Substitutions in a nanobody against a DUF1540 domain protein

The target is a DUF1540 domain-containing protein from the Terrabacteria group, possibly just one domain of it. The site consists mostly of loops and short helical stretches.

Target sequence: MATRVDCNARTCGYNENSKCNKKNIDVEGLFAKSKIGTFCQSFKNPHDSQNLMKEIASEMTGGDNVIHVSCSANYCVYNKDNYCSAREITVGNEEAKYRSETQCDSFKLR

Starting nanobody, 113 residues: DVQLVESGGGLVQPGGSLRLSCAASESPDFDSRDAWYRQGPGEQRELVAVIYARGRTQYADSVKGRFTISRDNAKNMVYLLMSNLRPEDTAVYYCNREPDTPWGQGTQVTVSS

Co-folded model of the target and the binder:
Amino acid sequence: MATRVDCNARTCGYNENSKCNKKNIDVEGLFAKSKIGTFCQSFKNPHDSQNLMKEIASEMTGGDNVIHVSCSANYCVYNKDNYCSAREITVGNEEAKYRSETQCDSFKLR
Amino acid sequence: DVQLVESGGGLVQPGGSLRLSCAASESPDFDSRDAWYRQGPGEQRELVAVIYARGRTQYADSVKGRFTISRDNAKNMVYLLMSNLRPEDTAVYYCNREPDTPWGQGTQVTVSS
Repeated sequence: MATRVDCNARTCGYNENSKCNKKNIDVEGLFAKSKIGTFCQSFKNPHDSQNLMKEIASEMTGGDNVIHVSCSANYCVYNKDNYCSAREITVGNEEAKYRSETQCDSFKLR
Repeated sequence: DVQLVESGGGLVQPGGSLRLSCAASESPDFDSRDAWYRQGPGEQRELVAVIYARGRTQYADSVKGRFTISRDNAKNMVYLLMSNLRPEDTAVYYCNREPDTPWGQGTQVTVSS
């Protein structure tokens, strides 16, 4: 149920010290057979709106970054009923500035 | 709302080339990406290539070095240039804009052995 999420997408407002601090995230990846078809749908760039910082703060964890991951990547070995069963995942890419440029680096083909 | 229509499929010999086209009804958002997928006979659909709104591309390992995805923003077209085609590239090819666009009918590519 709960998954530790390391995250290299520095522009995301939920990223602190390369860890995801959003309590629940959604990963998309339907029909992906590698990490290139996956991305974090929950990514938010606080740059885009004055109200996003408040929204981001309200969705942050208590600081332990063990979070619930919903995932549509139906070919990933860790996908169990559209939830991630991995104990730990890493979300990339370091160069990402938008959610579609992120990816689940822990994806493993079934 | 966004519609993507595939075209350009056909019969080609091994080692040949073919360019697929994807006509989009709208320009991509900064946060979207266009992708090509394929589904071979009796196989599961798989992602082949991705182009992001900012122009970066990624490819499945099975096609890297042989296929090139590109976009013409003035024409709202996405292309897949396929080179050095192999019989295992035989499939229906689909383009799709992520997230949240419906699938089109696709375009058949057949590589005869």

Numbering runs sequentially along each chain, with no antibody scheme. All structures and outcomes here are computed, not measured.

The nanobody's CDR1 and CDR2 face the target around Ile36 to Phe39 and Lys97 to Glu101, while its framework meets target Phe31, Lys33 and Tyr75. Each step is compared with the parent sequence, the best design up to that point. Substituted residues always belong to the binder, and the partners they touch belong to the target.

Step 1 changes Asp31 to Gln and Arg54 to Leu. Asp31 forms a salt bridge with target Arg99; Arg54 forms one with Glu101 and lies against Lys97 and Tyr98. The modelled interface deteriorates, and the parent stays. No reliable pose emerges, perhaps because both charge pairs are gone.

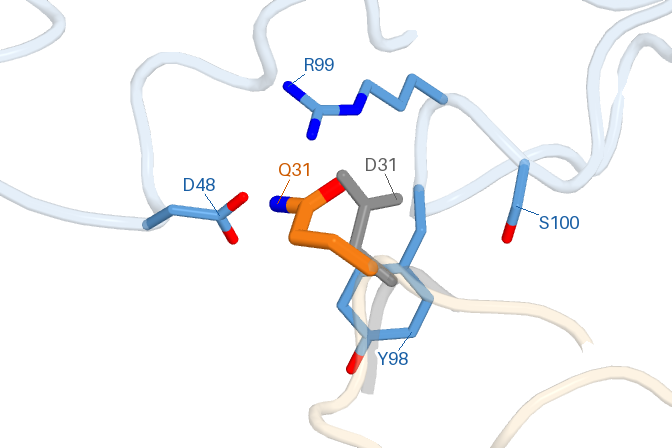
Asp31 to Gln beside target Tyr98, Arg99 and Ser100, with the old side chain gray, the new one orange and target residues blue. The close-ups each come from a single predicted structure, whose polar contacts are dashed; only those that persist from model to model count as bonds in the text.

Step 2 takes the same Asp31 to Trp, along with Arg56 to His. Arg56 only grazes target Asn93 and Glu101. This pair comes out behind in the prediction and is dropped. The model cannot place the binder with confidence; a bulky indole may suit Asp31's polar spot poorly.

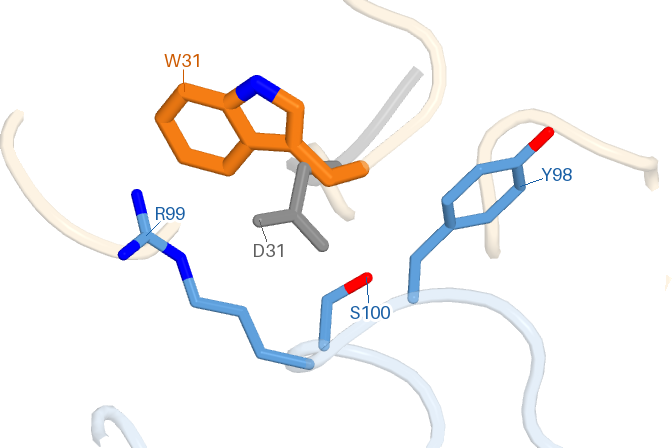
Asp31 to Trp beside target Tyr98, Arg99 and Ser100.

Step 3 is Arg54 to Gly alone, removing the side chain that reaches target Lys97, Tyr98 and Glu101. The modelled interface deteriorates, so arginine stays. The pose is again uncertain. Arginine's packing and salt bridge apparently outweigh any repulsion from Lys97.

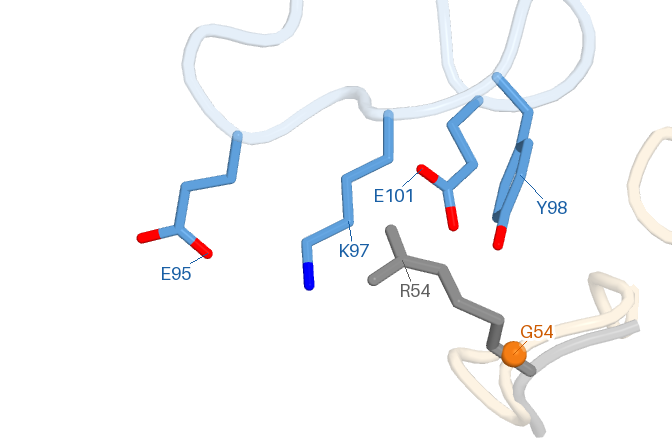
Arg54 to Gly beside target Lys97, Tyr98 and Glu101.

Step 4 changes only Asp31, the partner of target Arg99, to Leu. It falls behind in the prediction and is discarded. No dependable pose results. Leucine is similar in size and shape, which suggests that aspartate's charge or hydrogen bonding matters.

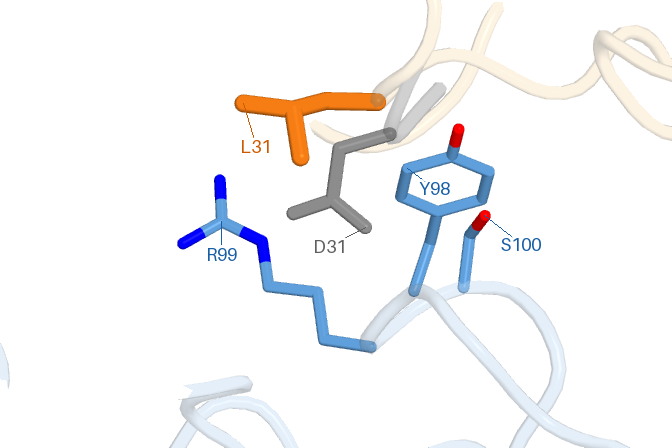
Asp31 to Leu beside target Tyr98, Arg99 and Ser100.

Step 5 combines Phe30 to Leu with Arg33 to Tyr. Phe30 rests against target Tyr98. Arg33 hydrogen bonds to the backbone of Ile36 and Gly37 and touches Phe39 and Ser100. The modelled interface deteriorates sharply, and neither is kept. Without a trustworthy pose blame is hard to assign, though a rigid ring is unlikely to reproduce arginine's backbone bonds.

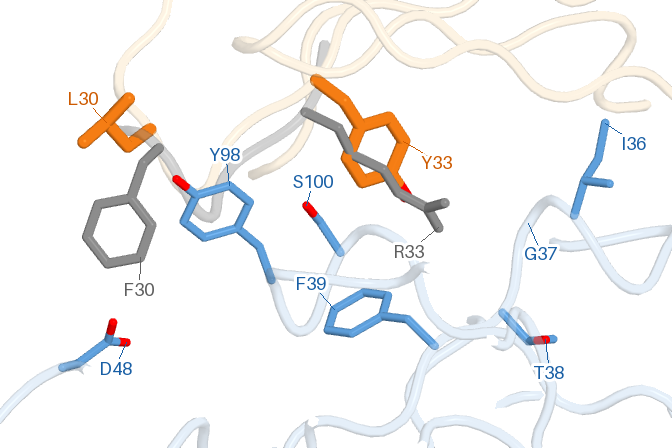
Arg33 to Tyr and Phe30 to Leu near target Ile36, Gly37, Phe39 and Tyr98.

Step 6 changes Tyr52 to Arg and Ala53 to Gly in CDR2. Tyr52 leans on target Ser100 and Glu101, while Ala53 has no steady partner. The modelled interface improves, and this becomes the parent sequence. Arg52 hydrogen bonds to the backbone of Ile36 and Ser100, and the backbones of binder Gly53 and Phe30 bond to Ser100. Arginine's long, donor-rich side chain may help by bridging two target segments, although the substitutions arrive together.

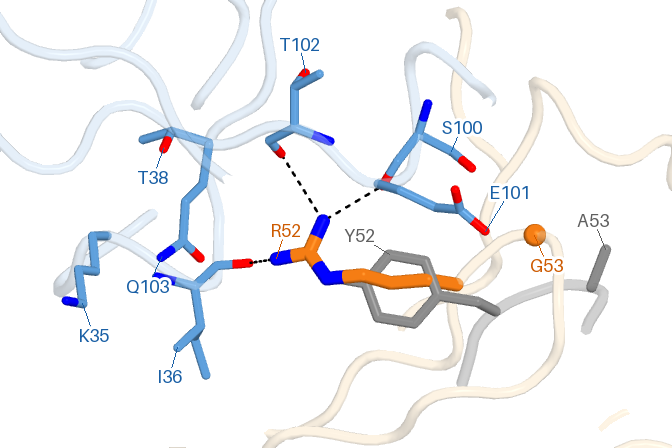
Tyr52 to Arg and Ala53 to Gly near target Ile36, Ser100 and Glu101.

Step 7 is Phe30 to Pro. Phe30 now touches target Tyr98 and bonds through its backbone to Ser100. The variant comes out behind in the prediction and is set aside. Proline still reaches Tyr98 but loses the hydrogen bond. It lacks a backbone NH and may also constrain CDR1 awkwardly.

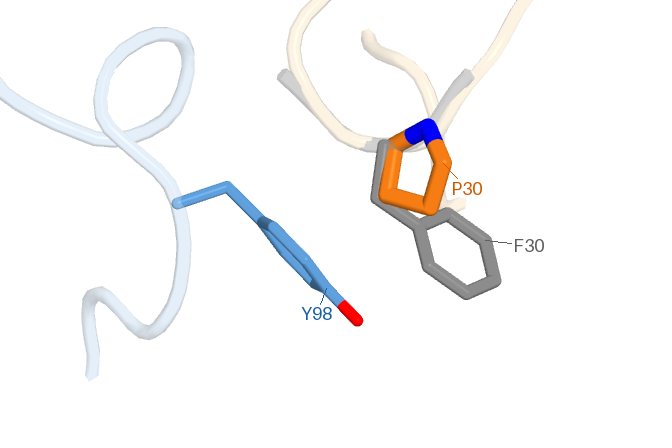
Phe30 to Pro beside target Tyr98.

Step 8 changes Glu98 to Asp and Pro99 to Asn in CDR3. Glu98 contacts target Phe39 but sits near the like-charged Glu28, and Pro99 just brushes Gln41. Here the modelled interface improves, and both are carried forward. The new residues touch the target only lightly, while binder Asp31 gains a backbone bond to Ser100 and Phe30 loses its own. The shorter acid may ease repulsion from Glu28, or removing proline may relax the loop.

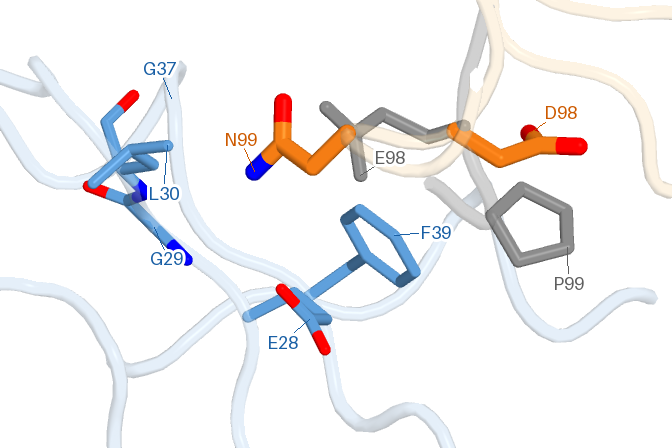
Pro99 to Asn and Glu98 to Asp near target Glu28, Leu30 and Phe39, with the old binder laid onto the new pose.

Step 9 pairs Phe30 to Ile with Asn99 to Gly. Phe30 lies against target Tyr98, and Asn99 skims Glu28, Leu30, Gly37 and Phe39. The pair lands far behind in the prediction, so the parent stands. Ile30 still meets Tyr98, Gly99 only grazes Glu28, and binder Arg54 loses its packing with Lys97. These small shifts hardly explain so large a drop.

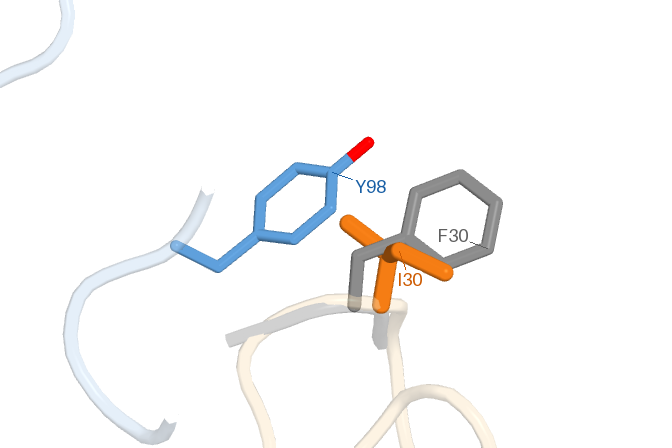
Phe30 to Ile beside target Tyr98.

Step 10 changes Gln58, which touches target Ile36, to Asp. It comes out ahead in the prediction and joins the parent sequence. Asp58 touches the same Ile36 and nothing new appears, so the contacts do not explain the gain.

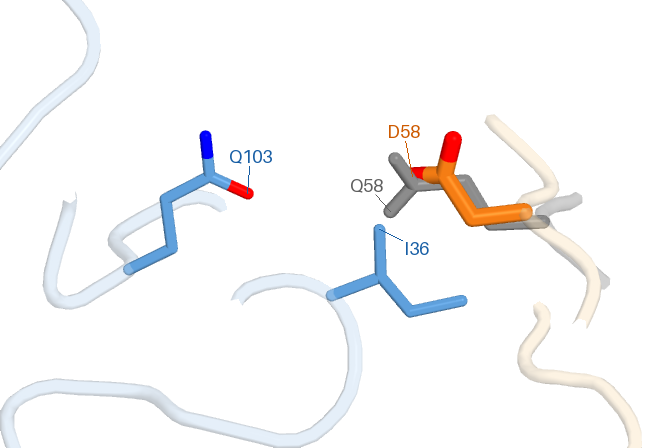
Gln58 to Asp beside target Ile36 and Gln103.

Step 11 is Arg52 to Phe. Arg52 bonds to the backbone of target Ile36 and Ser100 and lies along Ser100 and Glu101. The modelled interface deteriorates badly, and arginine is retained. Phenylalanine keeps only the Ser100 contact. This single substitution suggests that the position needs arginine's hydrogen bond donors, and perhaps its charge near Glu101.

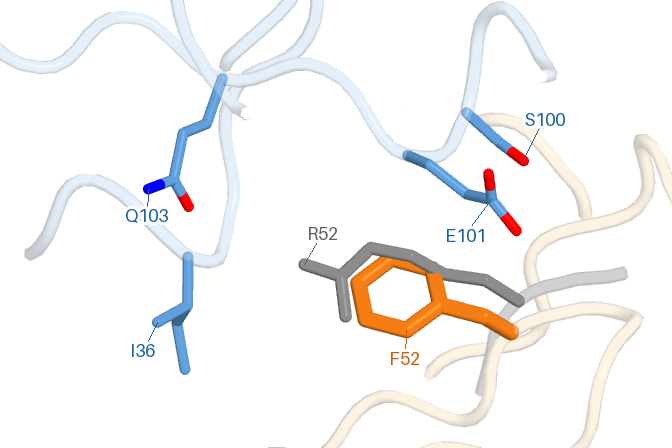
Arg52 to Phe beside target Ile36, Ser100 and Glu101.

Step 12 changes Gly53, by now only lightly touching target Ser100, to Ile. The prediction comes out about level, and glycine stays. Ile53 reaches Tyr98, while CDR1 trades some hydrogen bonds around Arg99 and Ser100 for others. The gains and losses may cancel; glycine does not seem essential.

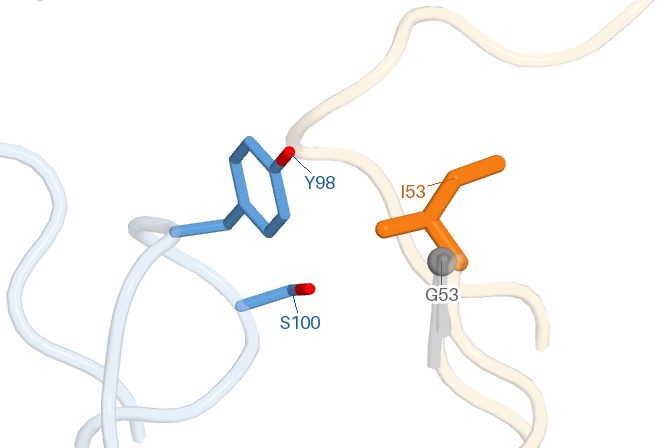
Gly53 to Ile beside target Tyr98 and Ser100.

Step 13 changes Arg56 to Asp and Asn99 to Ser. Both are marginal, Arg56 near target Asn93 and Asn99 near Glu28 to Leu30, Gly37 and Phe39. The modelled interface is essentially unchanged, and the parent is kept. Asp56 has no steady partner and Ser99 makes only glancing contact. Binder Asp31 loses its salt bridge as Phe30 and Ser32 gain backbone bonds to target Ser100, so that bridge may be dispensable.

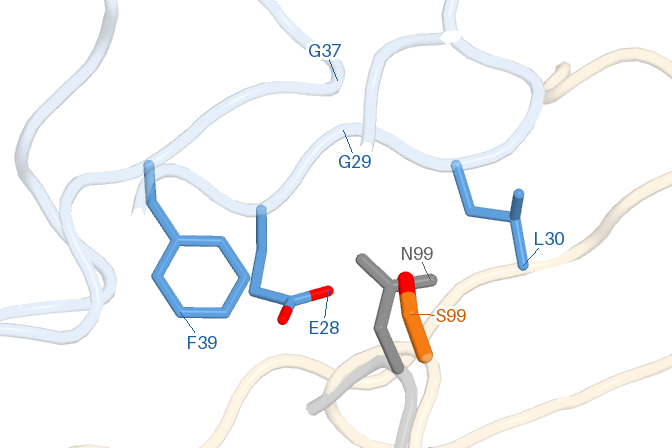
Asn99 to Ser near target Glu28, Leu30 and Phe39.

Step 14 changes Asp31 to Arg and Arg33 to Lys. Asp31 pairs with target Arg99, touches Tyr98 and hydrogen bonds to Arg99 and Ser100. Arg33 bonds to the Gly37 backbone and touches Phe39 and Ser100. This comes out far behind in the prediction and is rejected. Lys33 keeps Gly37 and Phe39, but Arg31 holds only Tyr98 and its own backbone bond to Ser100. Losing aspartate's bonds and placing a positive charge near Arg99 is a plausible cause, though lysine may contribute.

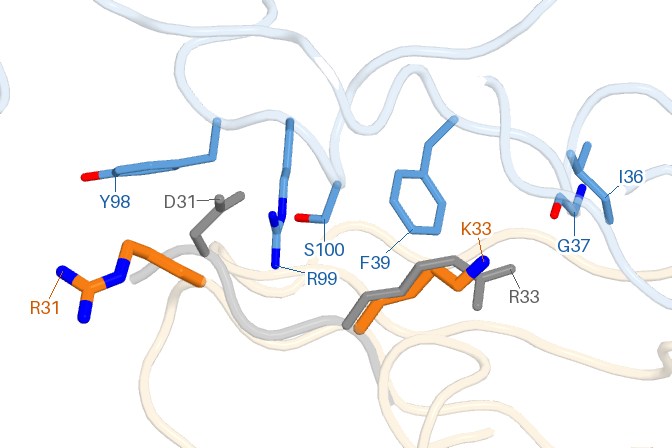
Asp31 to Arg and Arg33 to Lys near target Gly37, Phe39, Arg99 and Ser100.

Step 15 takes that same Arg33 to Asn, and Gly53, which brushes target Ser100, to Tyr. Again the modelled interface deteriorates steeply, leaving the parent in place. Asn33 touches only Ser100, Tyr53 adds nothing, and binder Asp31 loses its bonds to the target backbone. Asparagine is probably too short to reach Gly37 and Phe39, but tyrosine's bulk could also matter.

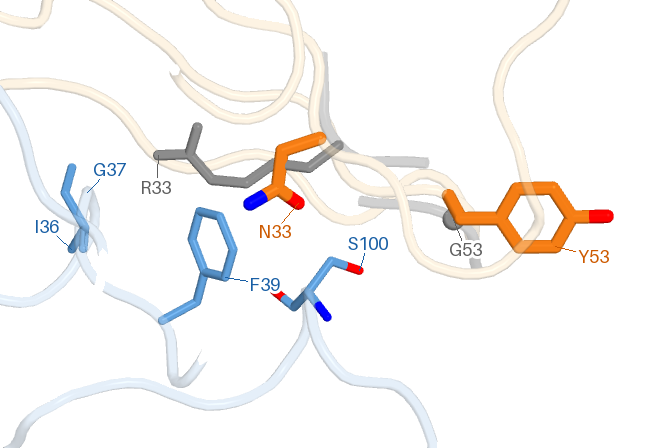
Arg33 to Asn and Gly53 to Tyr near target Gly37, Phe39 and Ser100.

Step 16 combines Phe30 to Tyr with Arg52 to Gln. Phe30 contacts target Asp48 and Tyr98, and Arg52 links Ile36 with Ser100. The variant trails in the prediction and is not adopted. Tyr30 retains only Tyr98, and Gln52 only Glu101. The missing backbone bonds echo step 11, making position 52 the likelier cause.

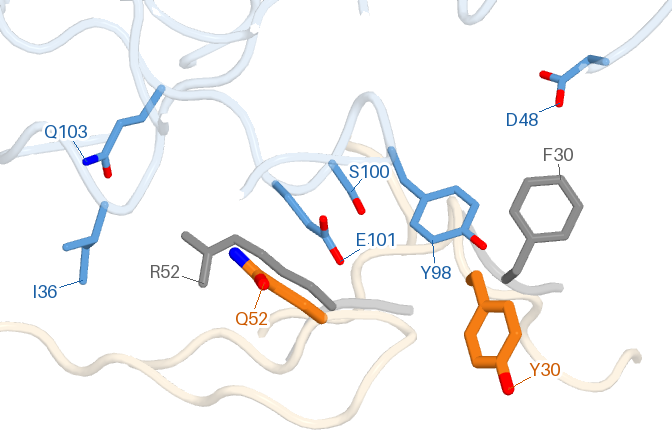
Arg52 to Gln and Phe30 to Tyr near target Ile36, Tyr98, Ser100 and Glu101.

Step 17 changes Phe30 to Leu and Asn99 to Gly, with Phe30 against target Asp48 and Tyr98 and Asn99 skimming the surface around Glu28 and Phe39. The modelled interface improves, and both are kept. Leu30 holds Tyr98, Gly99 grazes Glu28, and binder Ser32 gains a backbone bond to Ser100, though a few other contacts lapse. Step 9 also had Gly99, so CDR1 may accommodate leucine better than beta-branched isoleucine, with the caveat that the earlier parent lacked Asp58. Leu30's showing here also casts suspicion on Tyr33 in step 5.

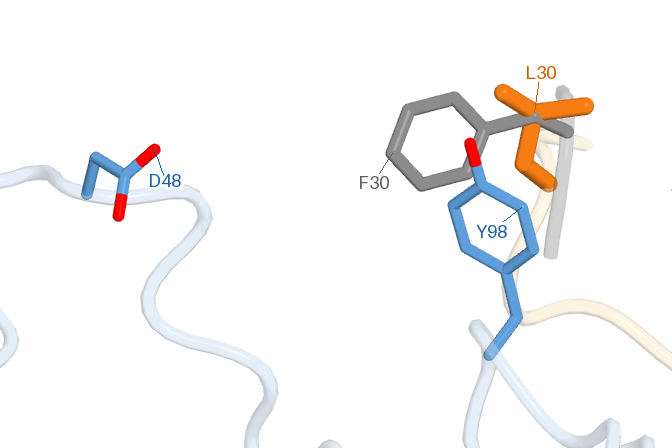
Phe30 to Leu beside target Asp48 and Tyr98.

That design is the best overall, far ahead of the start in the prediction and with a confidently modelled interface. It carries Leu30, Arg52, Gly53, Asp58, Asp98 and Gly99.

Final sequence: DVQLVESGGGLVQPGGSLRLSCAASESPDLDSRDAWYRQGPGEQRELVAVIRGRGRTDYADSVKGRFTISRDNAKNMVYLLMSNLRPEDTAVYYCNRDGDTPWGQGTQVTVSS

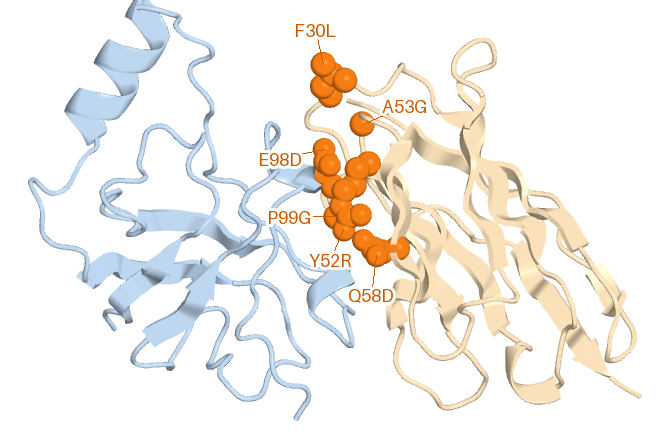
The final complex, with the target pale blue, the binder pale orange and side chains that differ from the start as orange spheres.

The predictions favor a binder that hydrogen bonds to this target's exposed backbone. That means arginine at 52 to link target Ile36 and Ser100, aspartate at 31 against Arg99 and Ser100, and probably arginine at 33 to reach Gly37 and Phe39. They also favor arginine at 54 opposite Glu101, leucine at 30 against Tyr98 (alongside Gly99), and aspartate at 58 and, less certainly, 98. Binder Tyr37, Arg45, Leu47 and Trp103 engage target Phe31 in both the starting and final designs, but are never varied. Positions 53, 56 and 99 look more tolerant. The models argue against aromatic or shorter side chains at 33 and 52, greasy or positive ones at 31, stripping the side chain from 54, and proline or probably isoleucine at 30.